# Tuning a nanobody against a bacterial nucleotidyl transferase domain

The starting design was a nanobody modelled against a bacterial protein containing a polymerase nucleotidyl transferase domain.

Target sequence: MHPEILRHRDAIAALCRRFGVTRLEVFGSAARGDDFDPARSDVDLLVEFEPGSQRDFAALVEFEEALETVFGRKVDVLERHVLMASHNYIRRRSILADARPFYTETRHAA

Starting nanobody: QVQLVESGGGLVQAGGSLRLSCAASGSDLSRWPTGWYRQAPGKQRELVAAITSLGFIYYADSVKGRFTLSRDNAKNTVYLQMNSLKPEDTAVYYCNVGQPPSYWGQGTQVTVSS

Residues are numbered sequentially along each chain, not by an antibody scheme. All structures and rankings here come from computation, and no affinity was measured.

The nanobody sat across helices and strands of the target. Its P33, L47, A50, T52 and Y58 gathered around the target's helical F57, and Y58 also hydrogen-bonded to the target's E79. In CDR2, L54 and F56 lay against the target's L78, while S53 hydrogen-bonded to the target's D76. In CDR1, R31 and W32 met the target's K74, with R31 also forming a salt bridge to the target's D42.

Each candidate added mutations to the baseline, the best design up to that point, and was compared with it.

## Y to L at position 58

The binder's Y58 lay against the target's F57, L60 and V82 and hydrogen-bonded to E79. With leucine there, predicted binding was greatly reduced, and the model could not place the nanobody reliably. Leucine has neither a ring nor a hydroxyl, and either loss may have mattered.

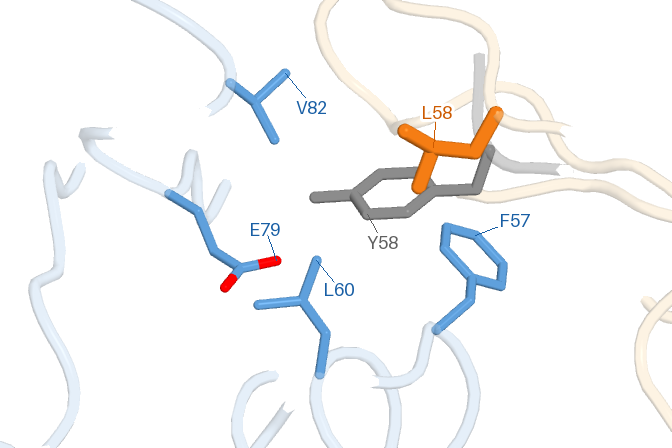
Y to L at position 58 near the target's F57, L60, E79 and V82, with the old side chain gray, the new one orange and target residues blue. Only one of the repeated predictions is pictured each time, with dashes for its possible hydrogen bonds; the text counts only contacts that most of the models share.

## A to Y at position 50

The small A50 in CDR2 touched only the target's F57. This candidate ranked better and became the baseline.

Y50 kept that contact, reached the target's L60 and hydrogen-bonded to E79. Its surroundings shifted too: the binder's Y37 met the target's F57 and the backbone of A58, while the binder's T52 and Y58 left F57. Tyrosine probably suited the site because its ring covers hydrophobic surface while its hydroxyl pairs with a carboxylate.

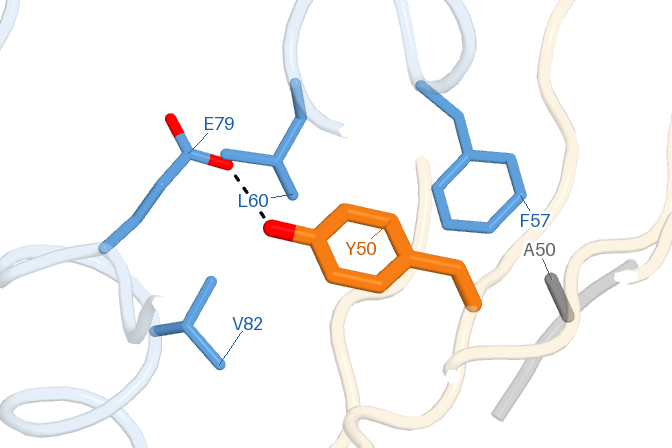
A to Y at position 50, with the target's F57, L60, E79 and V82.

## F to W at position 56

The binder's F56 nestled among the target's L78, L83, S86, R91 and I95. Tryptophan made predicted affinity decrease sharply. It touched the same residues, so the contacts do not explain the drop, though the larger ring may have fitted less comfortably.

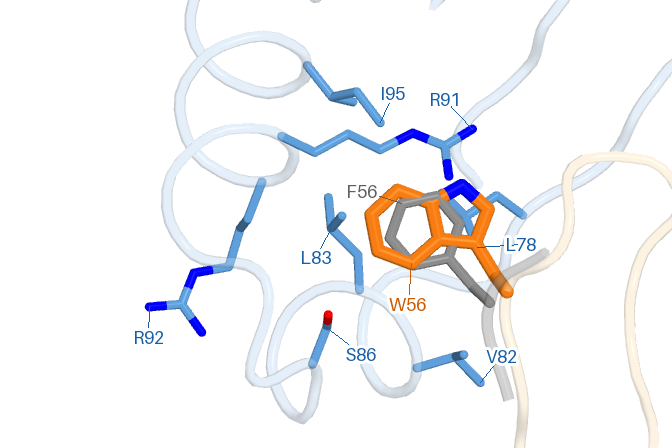
F to W at position 56 among the target's L78, V82, L83, S86, R91 and I95.

## W to Y at position 32, T to V at 34, Y to A at 50

W32 rested on the target's K74, T34 grazed F57, and Y50 spanned F57, L60 and E79. The candidate ranked far worse.

Y32 still met K74, V34 made no lasting contact, and A50 reached only F57. The binder's Y37 also lost its contacts. Undoing the earlier tyrosine gain was a likely cause, although the other mutations may have contributed.

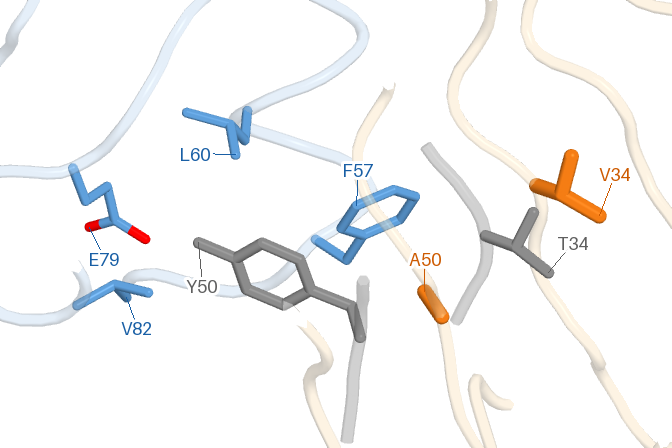
Y to A at position 50 and T to V at 34, with the target's F57, L60, E79 and V82.

## P to D at position 33, T to W at 34, Y to L at 50

All three original residues bordered the target's F57, T34 only faintly, and Y50 also engaged L60 and E79. By the model, this candidate was much less likely to bind, and it had no dependable pose. Charge beside a hydrophobic ring, added bulk and the missing hydroxyl were all plausible causes.

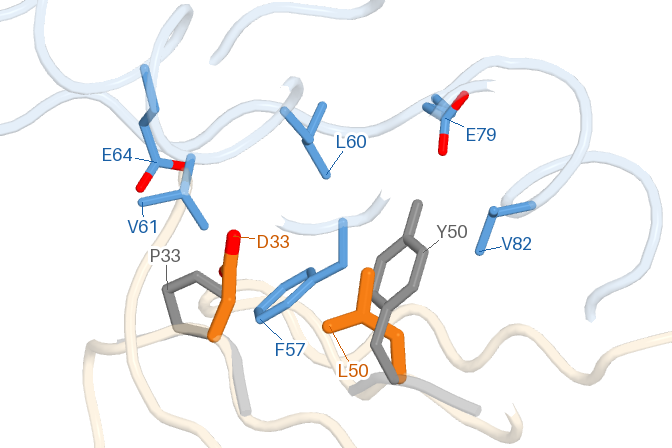
Y to L at position 50 and P to D at 33, overlaid on the earlier pose near the target's F57, L60, V61, E64 and E79.

## R to K at position 31

In this baseline, R31 lay along the target's K74 and made a backbone hydrogen bond with it. Predicted binding was reduced. K31 retained the hydrogen bond but not the packing, suggesting that arginine's broader tip offered some useful surface in this setting.

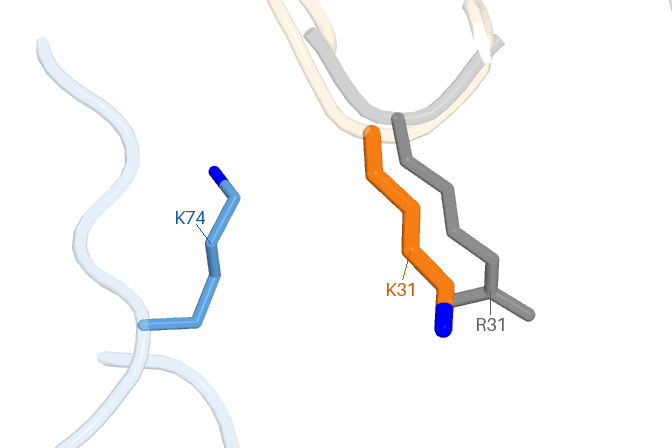
R to K at position 31 beside the target's K74.

## F to P at position 56, I to S at 57, G to A at 98

F56 occupied the target's L78, L83 and I95 pocket. The binder's I57 brushed the target's V82, and G98 in CDR3 skimmed the target's F57 and V61. The candidate ranked far worse, with no trustworthy placement. Proline removes the aromatic ring and constrains the backbone, making it a suspect, though it was not tested alone.

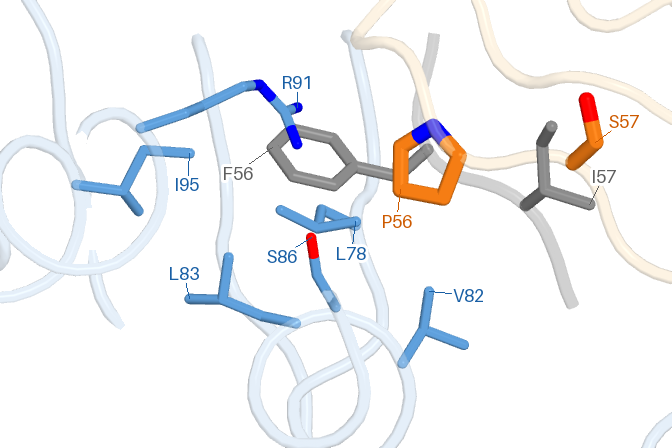
F to P at position 56 and I to S at 57, with the target's L78, V82, L83, S86, R91 and I95.

## R to S at position 31, G to Q at 35, F to L at 56

R31 contacted the target's K74, G35 lay just within reach of F57, and F56 filled the pocket by L83. Predicted affinity decreased steeply and the pose became uncertain. Serine and leucine may have covered too little surface, or glutamine may have crowded F57.

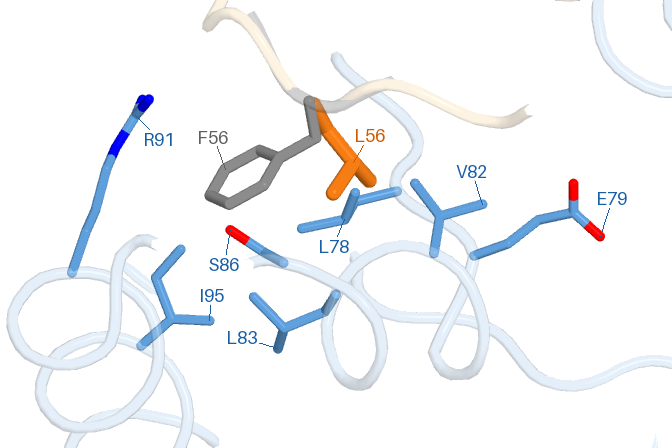
F to L at position 56, overlaid on the earlier pose among the target's L78, L83, S86, R91 and I95.

## P to L at position 100

P100 in CDR3 leaned on the target's E65. Predicted binding was essentially unchanged, and the baseline kept proline. L100 made no persistent contact, which suggests that this peripheral touch contributed little.

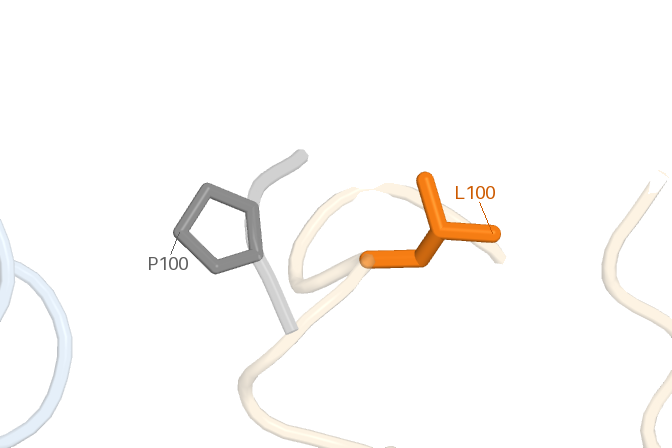
P to L at position 100, with the old binder overlaid on the new pose and no target residue close enough to draw.

## Y to T at position 50, Y to E at 58, P to E at 100

Y50 engaged the target's F57, L60 and E79, Y58 now rested on H81 and V82, and P100 met E65. The model judged the candidate far less likely to bind and settled on no clear pose. Losing both rings while adding negative charge near the target's glutamates could account for this.

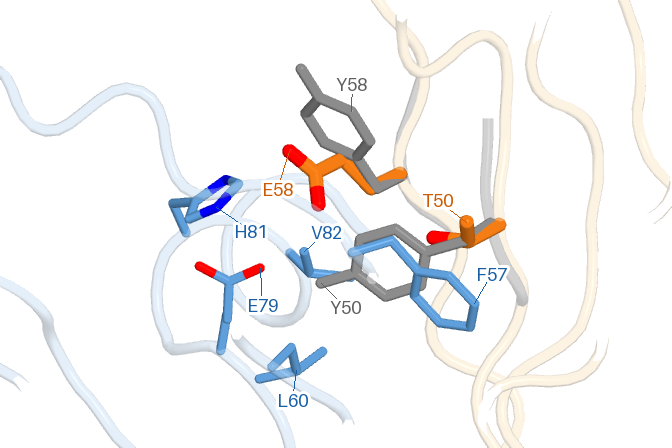
Y to T at position 50 and Y to E at 58, overlaid on the earlier pose with the target's F57, L60, E79, H81 and V82.

## G to E at position 35, S to T at 53, I to L at 57

G35 was at the fringe of the target's F57, S53 hydrogen-bonded to D76, and the binder's I57 grazed the target's V82. This set ranked far worse and could not be positioned with confidence. Glutamate beside a hydrophobic ring was the most drastic change, but the milder two could not be cleared.

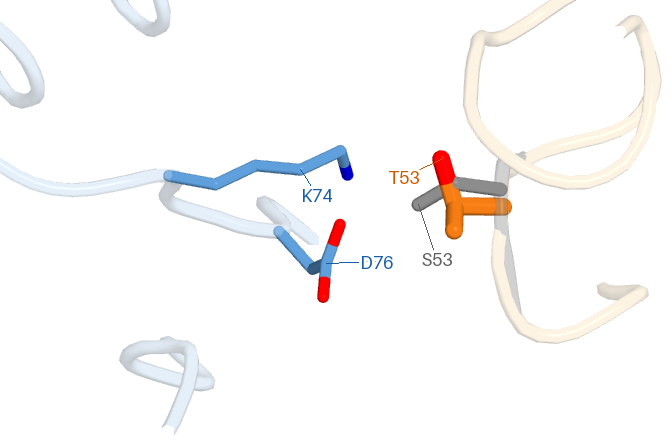
S to T at position 53, overlaid on the earlier pose beside the target's K74 and D76.

## G to A at position 35, T to V at 52, N to D at 96

G35 only skimmed the target's F57, T52 lightly touched V77 and L78, and N96 in CDR3 lay against F57. Predicted affinity increased, and all three mutations entered the baseline.

A35 now pressed against F57, while V52 and D96 kept their predecessors' contacts. Alanine's methyl may have filled a small gap, and valine may have suited its hydrophobic neighbours, but no mutation could be credited individually.

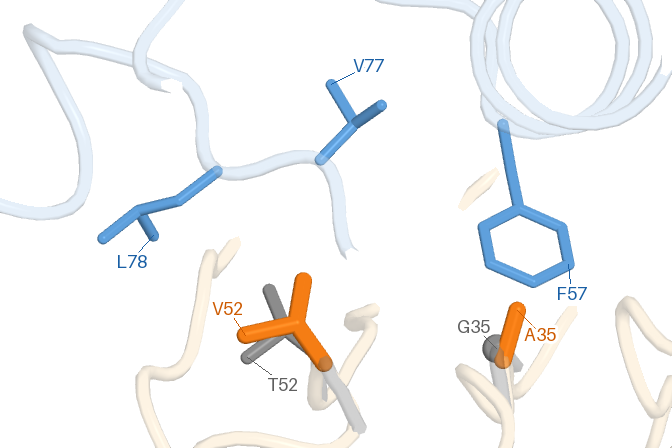
T to V at position 52 and G to A at 35, with the target's F57, V77 and L78.

## Y to P at position 50, I to G at 57, Y to V at 58

Y50 spanned the target's F57, L60 and E79, while the binder's I57 and Y58 bordered the target's V82, with Y58 also on H81. Predicted binding was severely reduced, leaving no reliable pose. Besides removing both rings, these mutations may have unsettled the CDR2 backbone, since proline and glycine both tend to disrupt strands.

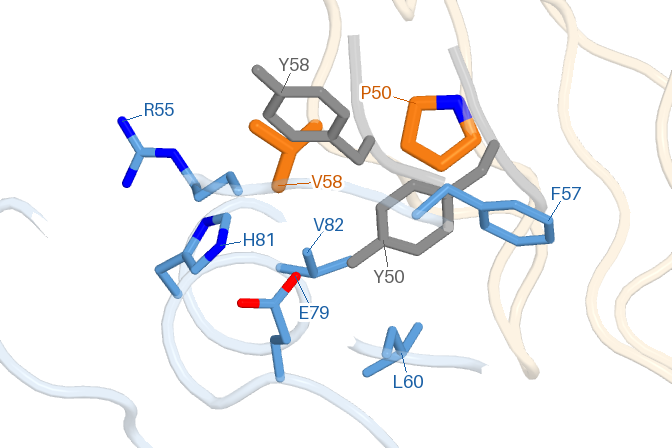
Y to V at position 58 and Y to P at 50, overlaid on the earlier pose with the target's R55, F57, L60, E79, H81 and V82.

## R to Y at position 31, Y to F at 50, Y to L at 58

In this baseline, R31 formed a salt bridge with the target's D42 as well as contacting K74. Y50 covered F57 and L60 and bonded to E79, and Y58 met H81 and V82. The candidate ranked far worse, without a convincing pose. Phenylalanine cannot hydrogen-bond to E79, but leucine at 58 had already been costly in the starting design, so the hydroxyl's share remained unclear.

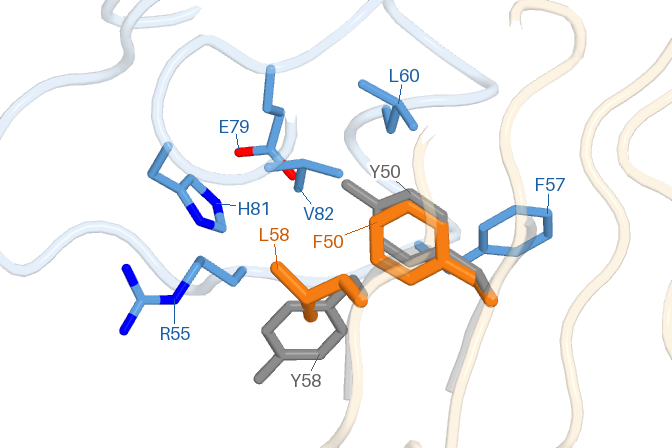
Y to F at position 50 and Y to L at 58, overlaid on the earlier pose with the target's R55, F57, L60, E79, H81 and V82.

## W to E at position 32, P to V at 33, Y to G at 58

W32 rested on the target's K74, P33 on F57, and Y58 on H81 and V82. Predicted affinity decreased by a wide margin.

V33 preserved the F57 contact, but G58 scarcely reached V82. E32 found no steady partner despite the nearby lysine, and the binder's R31 stopped packing against K74. Losing aromatic cover on both flanks was a likely explanation.

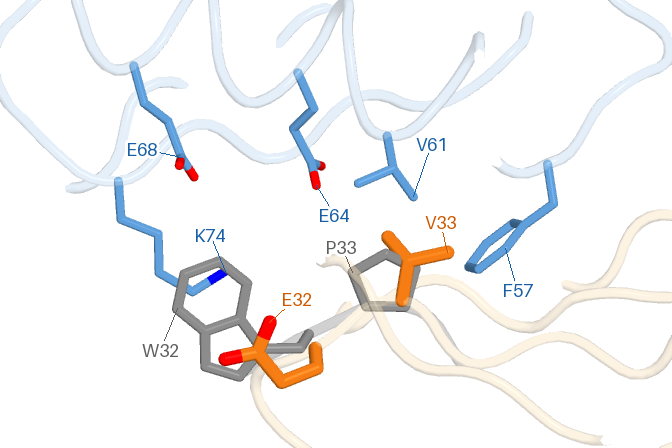
P to V at position 33 and W to E at 32, with the target's F57, V61, E64, E68 and K74.

## R to K at position 31, on the updated baseline

Here R31 had its salt bridge to the target's D42, plus packing and a backbone hydrogen bond with K74. Predicted binding was about the same, and arginine stayed.

K31 retained only the backbone bond. The contacts do not explain why lysine cost something earlier but not here, and arginine's value apparently depended on the rest of the design.

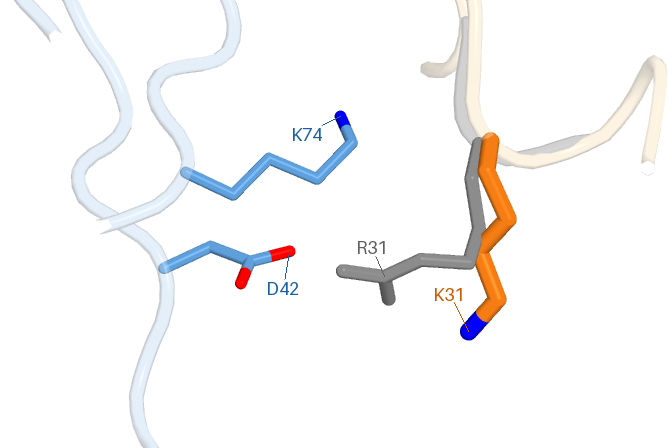
R to K at position 31, with the target's D42 and K74.

## Y to H at position 50

Y50 lay over the target's F57 and L60, with its hydroxyl bonded to E79. The histidine candidate ranked worse. H50 kept the packing but lost the hydrogen bond, probably because its shorter side chain fell short of the carboxylate. That supported a role for tyrosine's reach and hydroxyl.

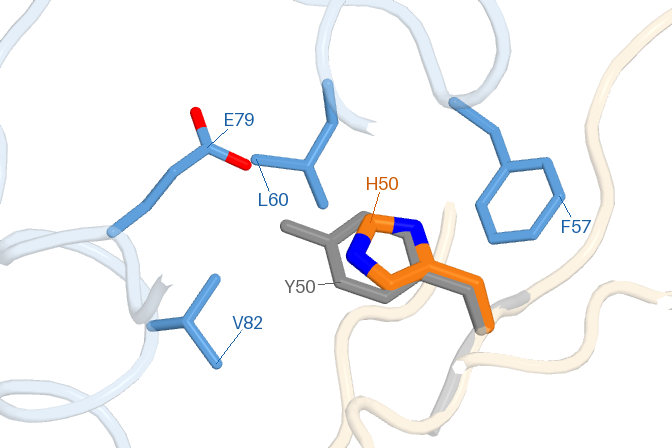
Y to H at position 50, with the target's F57, L60, E79 and V82.

## L to Y at position 54

L54 sat against the target's F27 and D76 and made a backbone hydrogen bond with R91. Tyrosine left the nanobody much less likely to bind, by the model.

Y54 kept those interactions, added packing on the target's D44 and R91, and hydrogen-bonded to D44. The richer contacts do not account for the result. Perhaps the ring was too bulky, or covering charged groups cost more than the new bond repaid.

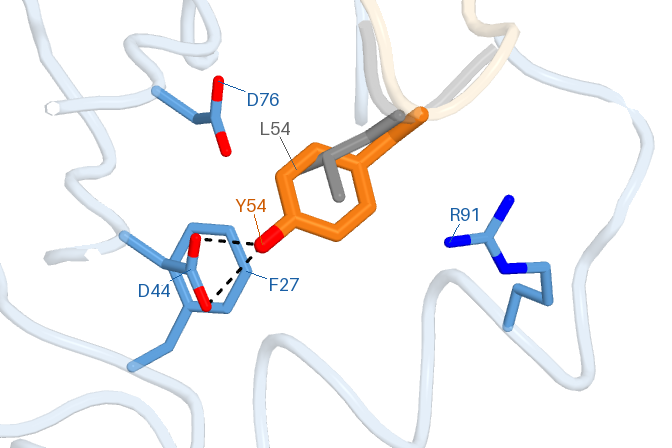
L to Y at position 54 among the target's F27, D44, D76 and R91.

## I to Y at position 57, G to M at 98, P to R at 100

The binder's I57 brushed the target's V82, G98 skimmed the target's F57, V61 and E64, and P100 touched E65. Predicted binding was greatly reduced.

Y57 still hardly met V82, M98 settled against the target's F57 and V61, and R100 kept E65 while adding a salt bridge to E68. These gains leave the loss unexplained, although replacing glycine and proline could have strained CDR3.

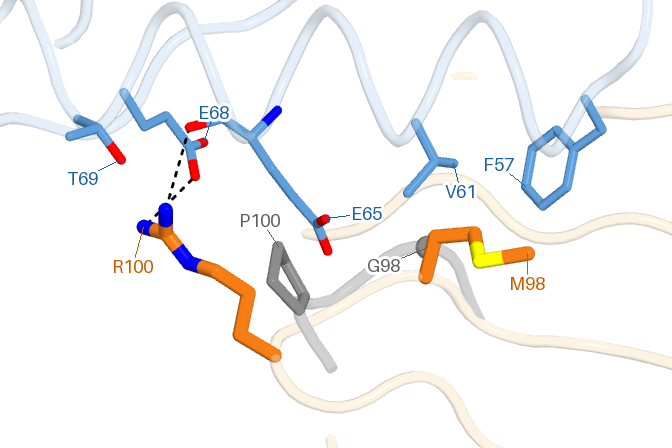
G to M at position 98 and P to R at 100, with the target's F57, V61, E65, E68 and T69.

## The final design

The best design overall carried A to Y at position 50, G to A at 35, T to V at 52 and N to D at 96. It ranked far better than the start, with a confidently predicted interface.

Final nanobody: QVQLVESGGGLVQAGGSLRLSCAASGSDLSRWPTAWYRQAPGKQRELVAYIVSLGFIYYADSVKGRFTLSRDNAKNTVYLQMNSLKPEDTAVYYCDVGQPPSYWGQGTQVTVSS

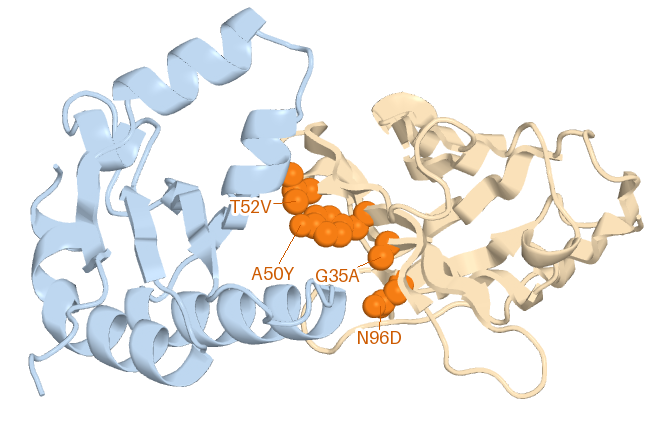
The final complex, with the target pale blue, the binder pale orange and side chains that differ from the start as orange spheres.

## What this target wants from a binder

The predictions favor a close fit around the target's F57, supplied by the binder's P33, A35, Y37, L47, Y50 and D96. Position 50 did best as tyrosine, which covered the target's F57 and L60 while bonding to E79. Alanine at 35, valine at 52 and aspartate at 96 were favored as a set.

Along CDR2, the model preferred leucine at 54 beside the target's F27, phenylalanine at 56 in the L78, L83 and I95 pocket, and tyrosine at 58 against H81 and V82. The binder's S53, bonded to the target's D76, and W32, on K74, were retained but never changed alone. At 31, arginine ranked at least as well as lysine, and position 100 tolerated leucine.

The predictions argue against enlarging 54 or 56 and against stripping the ring from 50 or 58. Long polar side chains at 35 also look risky, though they appeared only in combinations. Extra hydrogen bonds and salt bridges did not by themselves signal better predicted binding.